The binder covered a surface of an OB domain-containing protein from a marine sediment metagenome that was made up of β-strands, neighbouring loops and the edge of a helix. Aliphatic side chains lay there among acidic and other polar groups.

Target sequence: MVYQEVNPTTWTYEKEGDFVEGILIRVQSDIGINKAMLYTIETLEGVKDVWGATILDDRMALINVGDKIKITYKGKAKEAKKGKNPAKIFKVEVDKEPIPSTADQ

The starting design was an 81-residue helical minibinder: SKAIQEALAQFSPLTQAYLSEHLSQLSPKQFEQEVKRGISARMLYFMIYYYRQQLKKKGKKNKKLYKRYIKLVKKRLKELQ

A model of the two together, with the target as the first chain:
Amino acid sequence: MVYQEVNPTTWTYEKEGDFVEGILIRVQSDIGINKAMLYTIETLEGVKDVWGATILDDRMALINVGDKIKITYKGKAKEAKKGKNPAKIFKVEVDKEPIPSTADQ
Amino acid sequence: SKAIQEALAQFSPLTQAYLSEHLSQLSPKQFEQEVKRGISARMLYFMIYYYRQQLKKKGKKNKKLYKRYIKLVKKRLKELQ
Repeated sequence: MVYQEVNPTTWTYEKEGDFVEGILIRVQSDIGINKAMLYTIETLEGVKDVWGATILDDRMALINVGDKIKITYKGKAKEAKKGKNPAKIFKVEVDKEPIPSTADQ
Repeated sequence: SKAIQEALAQFSPLTQAYLSEHLSQLSPKQFEQEVKRGISARMLYFMIYYYRQQLKKKGKKNKKLYKRYIKLVKKRLKELQ
């Protein structure tokens, strides 16, 4: 018998191309001191939490809980508004699975 | 059905628990938005399974609502075909 800890770990990224992929299983809003979005993803390596960011949140607004997704870090924007940090850039991909043709017959 | 059984097999028990909790917290407005945006057949079939399980519970609360939800999810599945 193997027991597994179910606590998520936070996904971190350093280089353009770093990614996390799996099933989006929870979306939380207004989390933590920054009132950020928190996305929980079940991956082959375990459950990962992904903190929101401006661009990521825009992409994730199109995604439902239950979708199989891949989030890829694309680096920081080359320019930022004065007095602000460069925006973090993300690509979000979703797996569109075909519906079996006989499913409802 | 086979489609529902196949969808359940693609979700681990842990994932099914998270998905059930998510669905239990949706307002009617949030539900309609999720179905309108639904693109994952496995999730749409899981939703049908979930609301059918709710209809089997005693208390009869939300019975008309969940029957309507199932109809909306089935309509979305047909749109994706």

All structures described here, and every gain or loss attributed to a substitution, were computed rather than measured.

In the starting model, binder F11, T15 and Y18 lay against the target strand bearing I23 and I25, while L19 and H22 met target V65. Binder S12 and T15 donated hydrogen bonds to target E42, and E34 and R37 engaged the region from target A61 to N64. Binder I39, A41, R42 and M43 covered target G66 and the stretch from V94 to I99.

The first trial, Y18F/L77I, was predicted to be beneficial. Binder F18 kept the tyrosine's packing on target I25 and R26, suggesting that the hydroxyl was dispensable. In helix 5, I77 reached target I99, where leucine had made no steady contact. Target E97 also gained hydrogen bonds from binder Q10 and the R42 backbone, and packing from A41. Neither substitution could be credited alone, and both entered the running best.

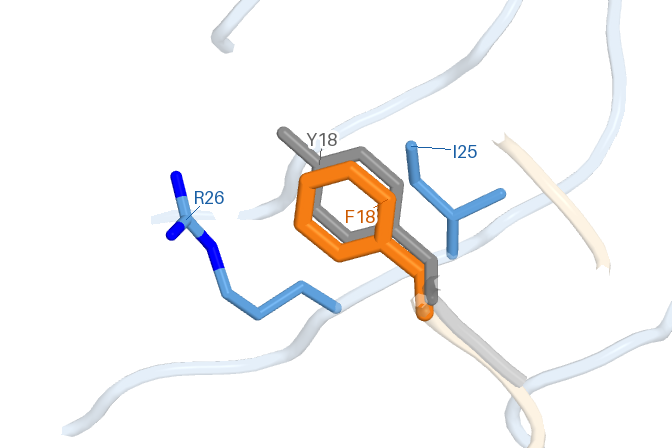
Y18F beside target I25 and R26, with the old side chain in gray, the new one in orange and target residues in blue. Throughout, dashed lines are the polar contacts of just the one model drawn; only those that persist from model to model count as bonds in the text.

With I77L/L80F, the design became far less likely to bind, by the model. Binder I77 and L80 had both rested on target I99, but the variant could not be placed reliably on the target. Changing the shape of both side chains may have spoiled their fit around that isoleucine.

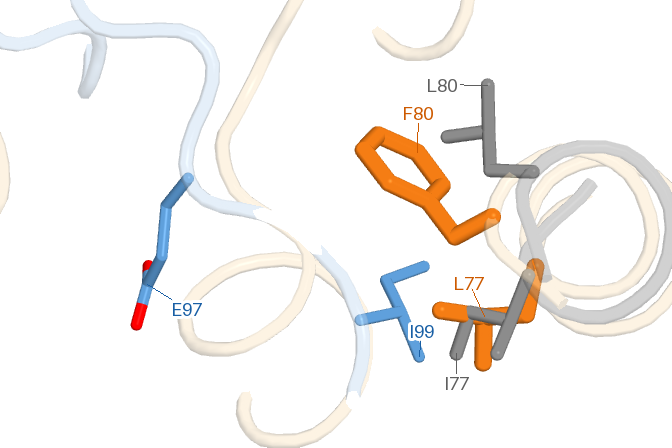
I77L/L80F near target E97 and I99, with the variant laid onto the earlier design's pose.

F11Y/A41G/M47Q was predicted to be strongly deleterious, and its position on the target was likewise uncertain. Binder F11 had packed on target I23, and A41 on E97 and I99. M47 had no steady target contact, so a polar glutamine there might have acted through the binder's own fold.

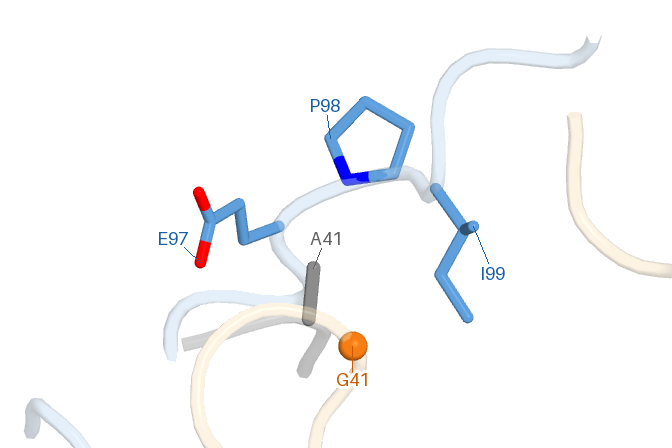
A41G near target E97, P98 and I99, superimposed on the earlier design's pose.

A large deleterious effect was also predicted for R37Y/A41D. Tyrosine only grazed target N64, to which the arginine had been hydrogen-bonded. Binder D41 packed on target P98 and I99 but left E97, perhaps because the two carboxylates repelled each other. The binder shifted, bringing Y45 onto target I99 while separating Q10 from target E97 and E34 from target N64.

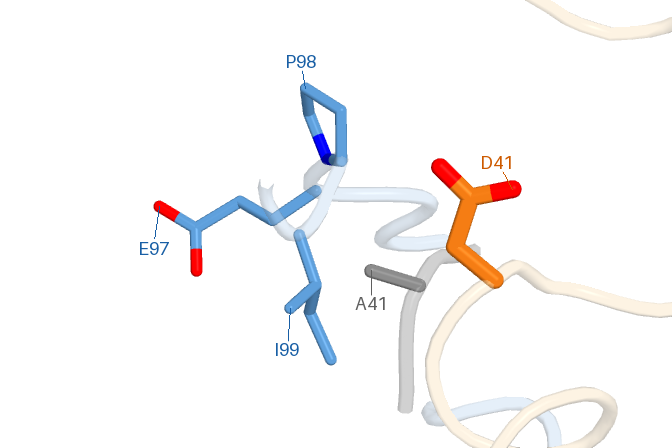
A41D with target E97, P98 and I99.

By the model, F11I/S12Q/L80F made binding much less likely. No dependable arrangement emerged to replace the packing of binder F11 on target I23, the hydrogen bond from S12 to target E42, or the contact of L80 with target I99. L80F had now appeared twice with this result, though never alone.

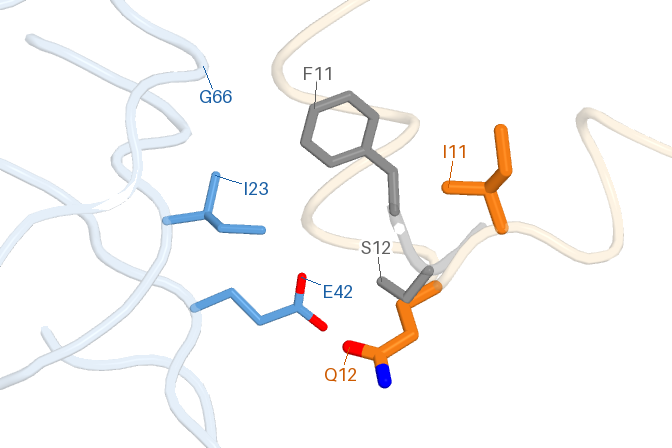
F11I/S12Q near target I23, E42 and G66, overlaid on the earlier design's pose.

The trial of H22Y/R42K/I77Y gave a severely deleterious prediction and an unresolved binding mode. Binder R42 had formed salt bridges with target D95 and E97, a span that lysine's compact charged group may cover less well. The tyrosines also added bulk where H22 had met target V65 and I77 had met target I99.

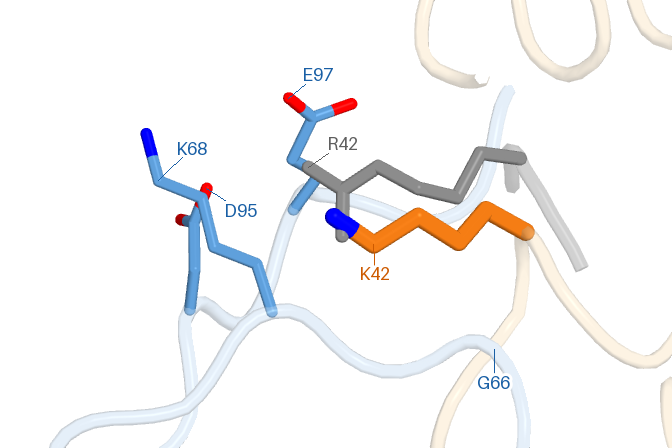
R42K with target G66, K68, D95 and E97.

T15A/A41G/K67E was more likely to bind, by the model, and became the running best. Binder A15 gave up the threonine's hydrogen bond to target E42 and only brushed that residue and I25. G41 similarly kept just a faint contact with target E97 and I99, and position 67 had no steady target contact before or after. These reduced contacts did not explain the gain, but glycine at 41 was evidently tolerated in this combination.

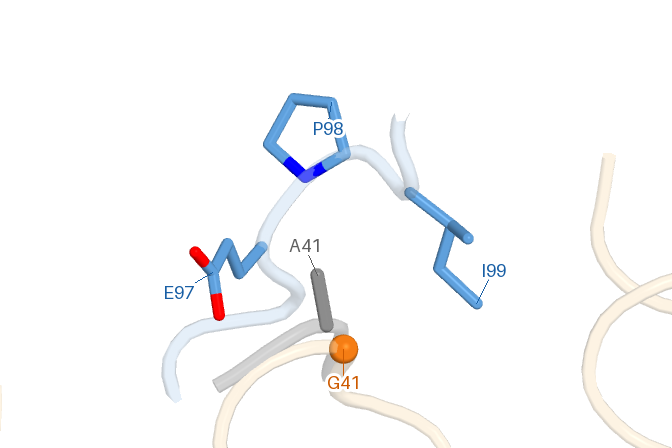
A41G beside target E97, P98 and I99.

The combination L14I/G41P/I77L was predicted to be deleterious. Binder I14 remained peripheral, adding a light touch on target V6 to those on E42 and V47. P41 packed on target E97, but L77 lost the isoleucine's marginal contact with I99. Although binder L19 gained target I25, the hydrogen bonds from Q10 to target E97 and from Q81 to the target P100 backbone disappeared, which may have outweighed the new packing.

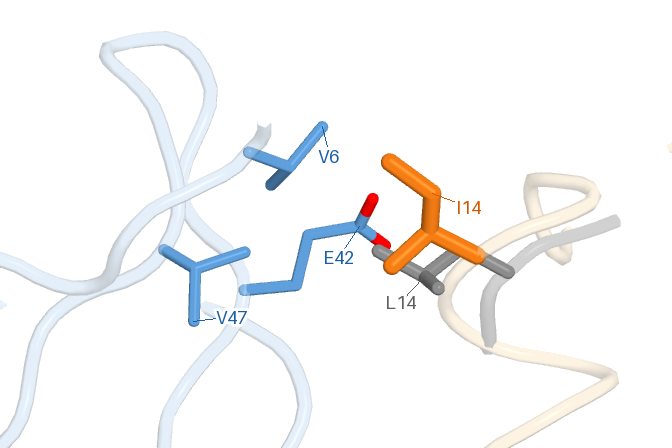
L14I with target V6, E42 and V47.

S1Q/F18P/E34D left the design far less likely to bind, by the model, with no well-defined pose. Proline removed the ring that had covered target I25 and R26 and probably disturbed binder helix 2. Aspartate shortened a residue that had packed on target N64, whereas S1 had made no steady contact.

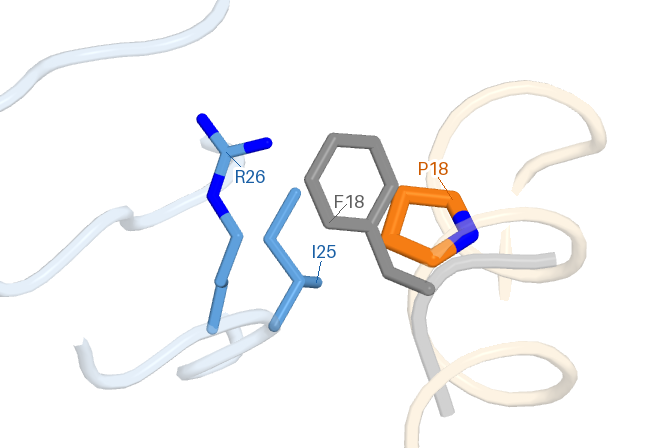
F18P beside target I25 and R26.

For F11Y/K74N, the predicted effect was beneficial. Binder Y11 preserved the packing on target I23, extended it to G66 and hydrogen-bonded to the G66 backbone. Tyrosine plausibly suited this site because glycine leaves its main chain accessible beside a hydrophobic surface. Position 74 stayed clear of the target, although an indirect contribution could not be excluded. Both substitutions were carried forward. With F11Y and A41G now accepted, M47Q became the likeliest cause of the third trial's result, albeit in a different background.

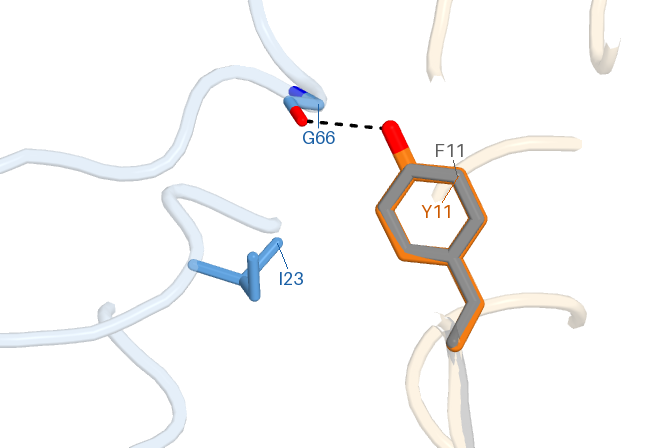
F11Y with target I23 and G66.

L14A/L19F was predicted to be highly deleterious. Binder F19 added target I23 and I25 to the leucine's contacts with V65 and G66, while A14 retained only a slight touch on E42. The pose moved, however: target E97 lost its hydrogen bonds to binder Q10 and the R42 backbone, and M43 left target V65. The larger ring may have wedged the surfaces out of register.

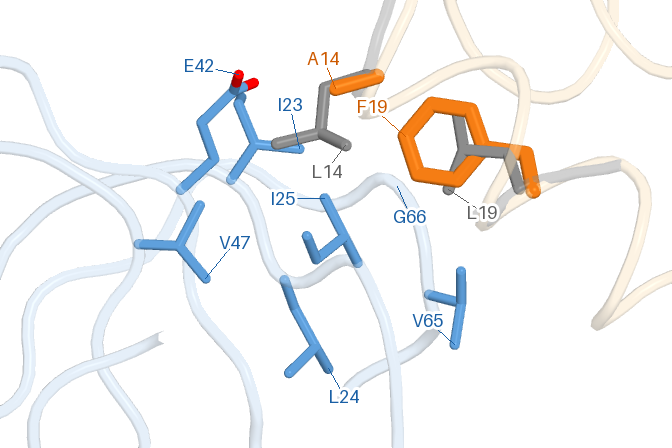
L14A/L19F among target I23, L24, I25, E42, V47, V65 and G66.

Binding was again much less likely, by the model, with L14Y/L19F/R42H. Binder F19 made the same expanded contacts, Y14 packed on target I25 and V47, and A3 and Y45 reached target P100. H42 still hydrogen-bonded to target E97 but formed neither of arginine's salt bridges, and binder Q10 lost its bond to E97. Extra hydrophobic contact apparently did not compensate.

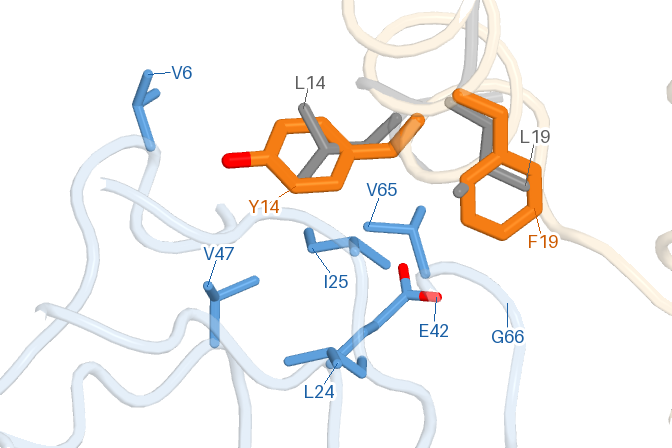
L14Y/L19F among target V6, L24, I25, E42, V47, V65 and G66.

The prediction for S12H/R42K was strongly deleterious. Binder H12 lay against target E42 without the serine's hydrogen bond. K42 paired with target E97 but not D95, and both its backbone bond and the Q10 bond to E97 were lost, despite new contacts from binder S1 to target Q105 and Y45 to target P100. Positive charge alone therefore seemed unable to reproduce arginine's network.

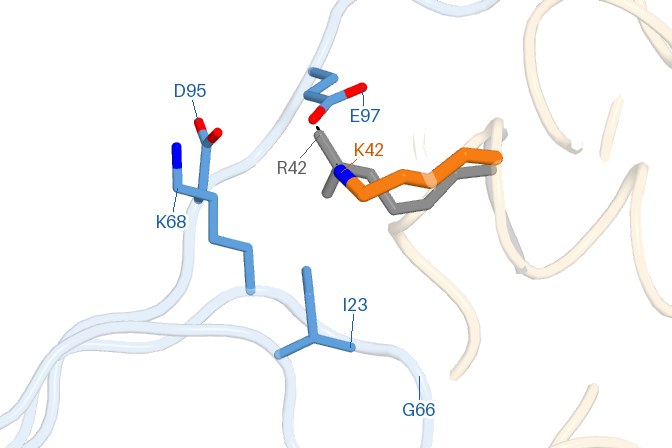
R42K with target I23, G66, K68, D95 and E97.

I39F/R42Y/I77V lowered the modelled likelihood of binding. Binder F39 moved from target V94 and K96 to N64, which gained binder R37 as a packing partner but lost E34. Y42 hydrogen-bonded to target E97 and packed on E97 and P100, yet could form no salt bridge, while V77 stayed on target I99. Binder Q10 and L19 also released target E97 and G66, respectively, so the cost may have been spread across the interface.

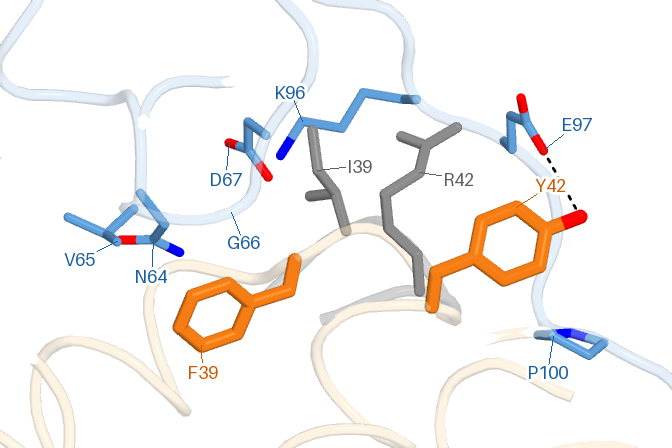
I39F/R42Y with target N64, V65, G66, D67, K96, E97 and P100.

F18Y/H22L proved very deleterious in the prediction. Local packing was preserved, with binder Y18 on target I25 and R26 and L22 on V65, and did not account for the decline. Elsewhere, binder E34 left target N64, R37 traded packing on target L62 for a hydrogen bond to the I63 backbone, and A3 and Y45 reached target P100.

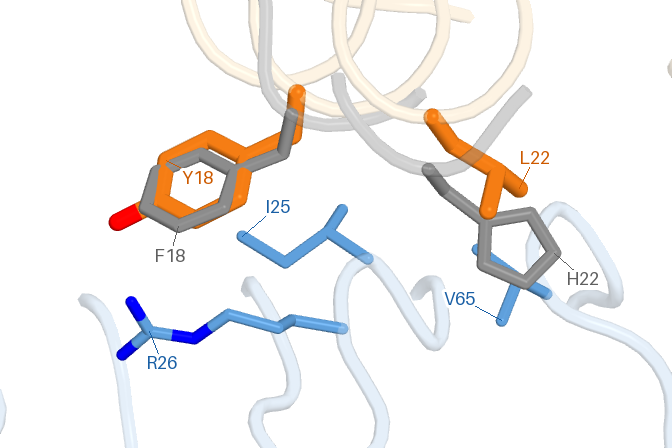
F18Y/H22L beside target I25, R26 and V65.

By the model, F18M/E34W was far less likely to bind. Binder M18 still contacted target I25 and R26, and W34 packed on N64 and V65 but lacked the earlier backbone hydrogen bond to N64. Binder R37 left target L62, M43 left V65, and the R42 backbone released E97. The bulky indole may have displaced its neighbours, though its effect was not isolated.

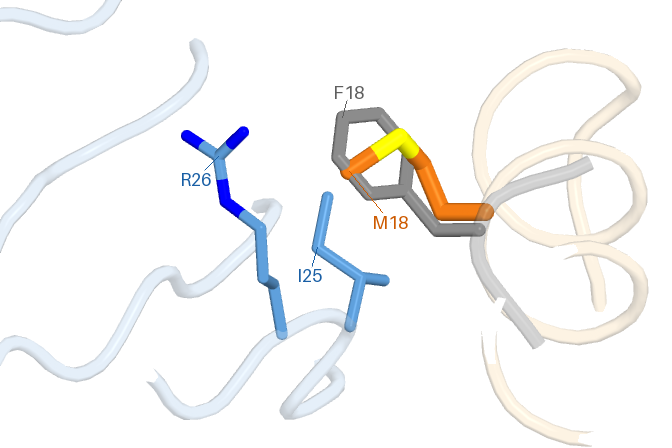
F18M beside target I25 and R26.

The best design overall was that of the tenth trial, carrying F11Y/T15A/Y18F/A41G/K67E/K74N/L77I. It had a confidently modelled interface and was predicted to be far more likely to bind than the starting design.

Its sequence was: SKAIQEALAQYSPLAQAFLSEHLSQLSPKQFEQEVKRGISGRMLYFMIYYYRQQLKKKGKKNKKLYERYIKLVNKRIKELQ

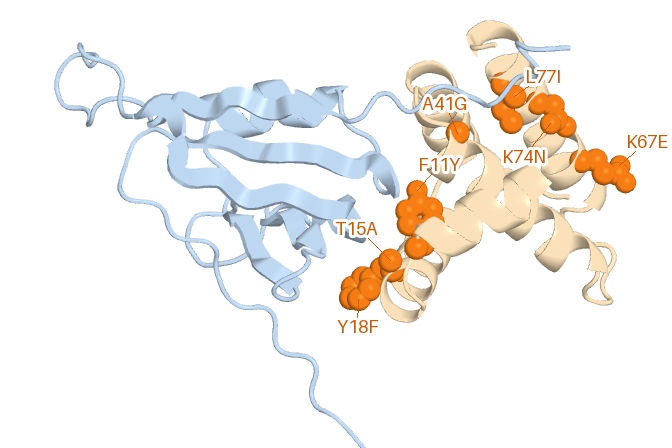
The final complex, with the target in pale blue, the binder in pale orange and side chains that differ from the start as orange spheres.

On this target, the predictions favored closely fitted hydrophobic packing flanked by specific polar contacts. Binder position 11 was best served by tyrosine, joining target I23 to the G66 backbone, and position 18 by phenylalanine over target I25 and R26. Binder L19, H22 and M43 covered target V65 and G66, while aliphatic side chains at 39, 77 and 80 met target V94, K96 and I99. The favored polar set comprised binder R42 across target D95 and E97, Q10 on E97, a small serine donor at 12 on E42, E34 and R37 at N64, and Q81 on the P100 backbone. Small residues sufficed at binder positions 15 and 41. Since substitutions were always combined, the cautions remained inferences: the predictions disfavored replacing binder R42, adding aromatic bulk at 19, 34 or 80, placing an acid at 41 or proline at 18, and gaining packing at the expense of the bonds to target E97 and N64.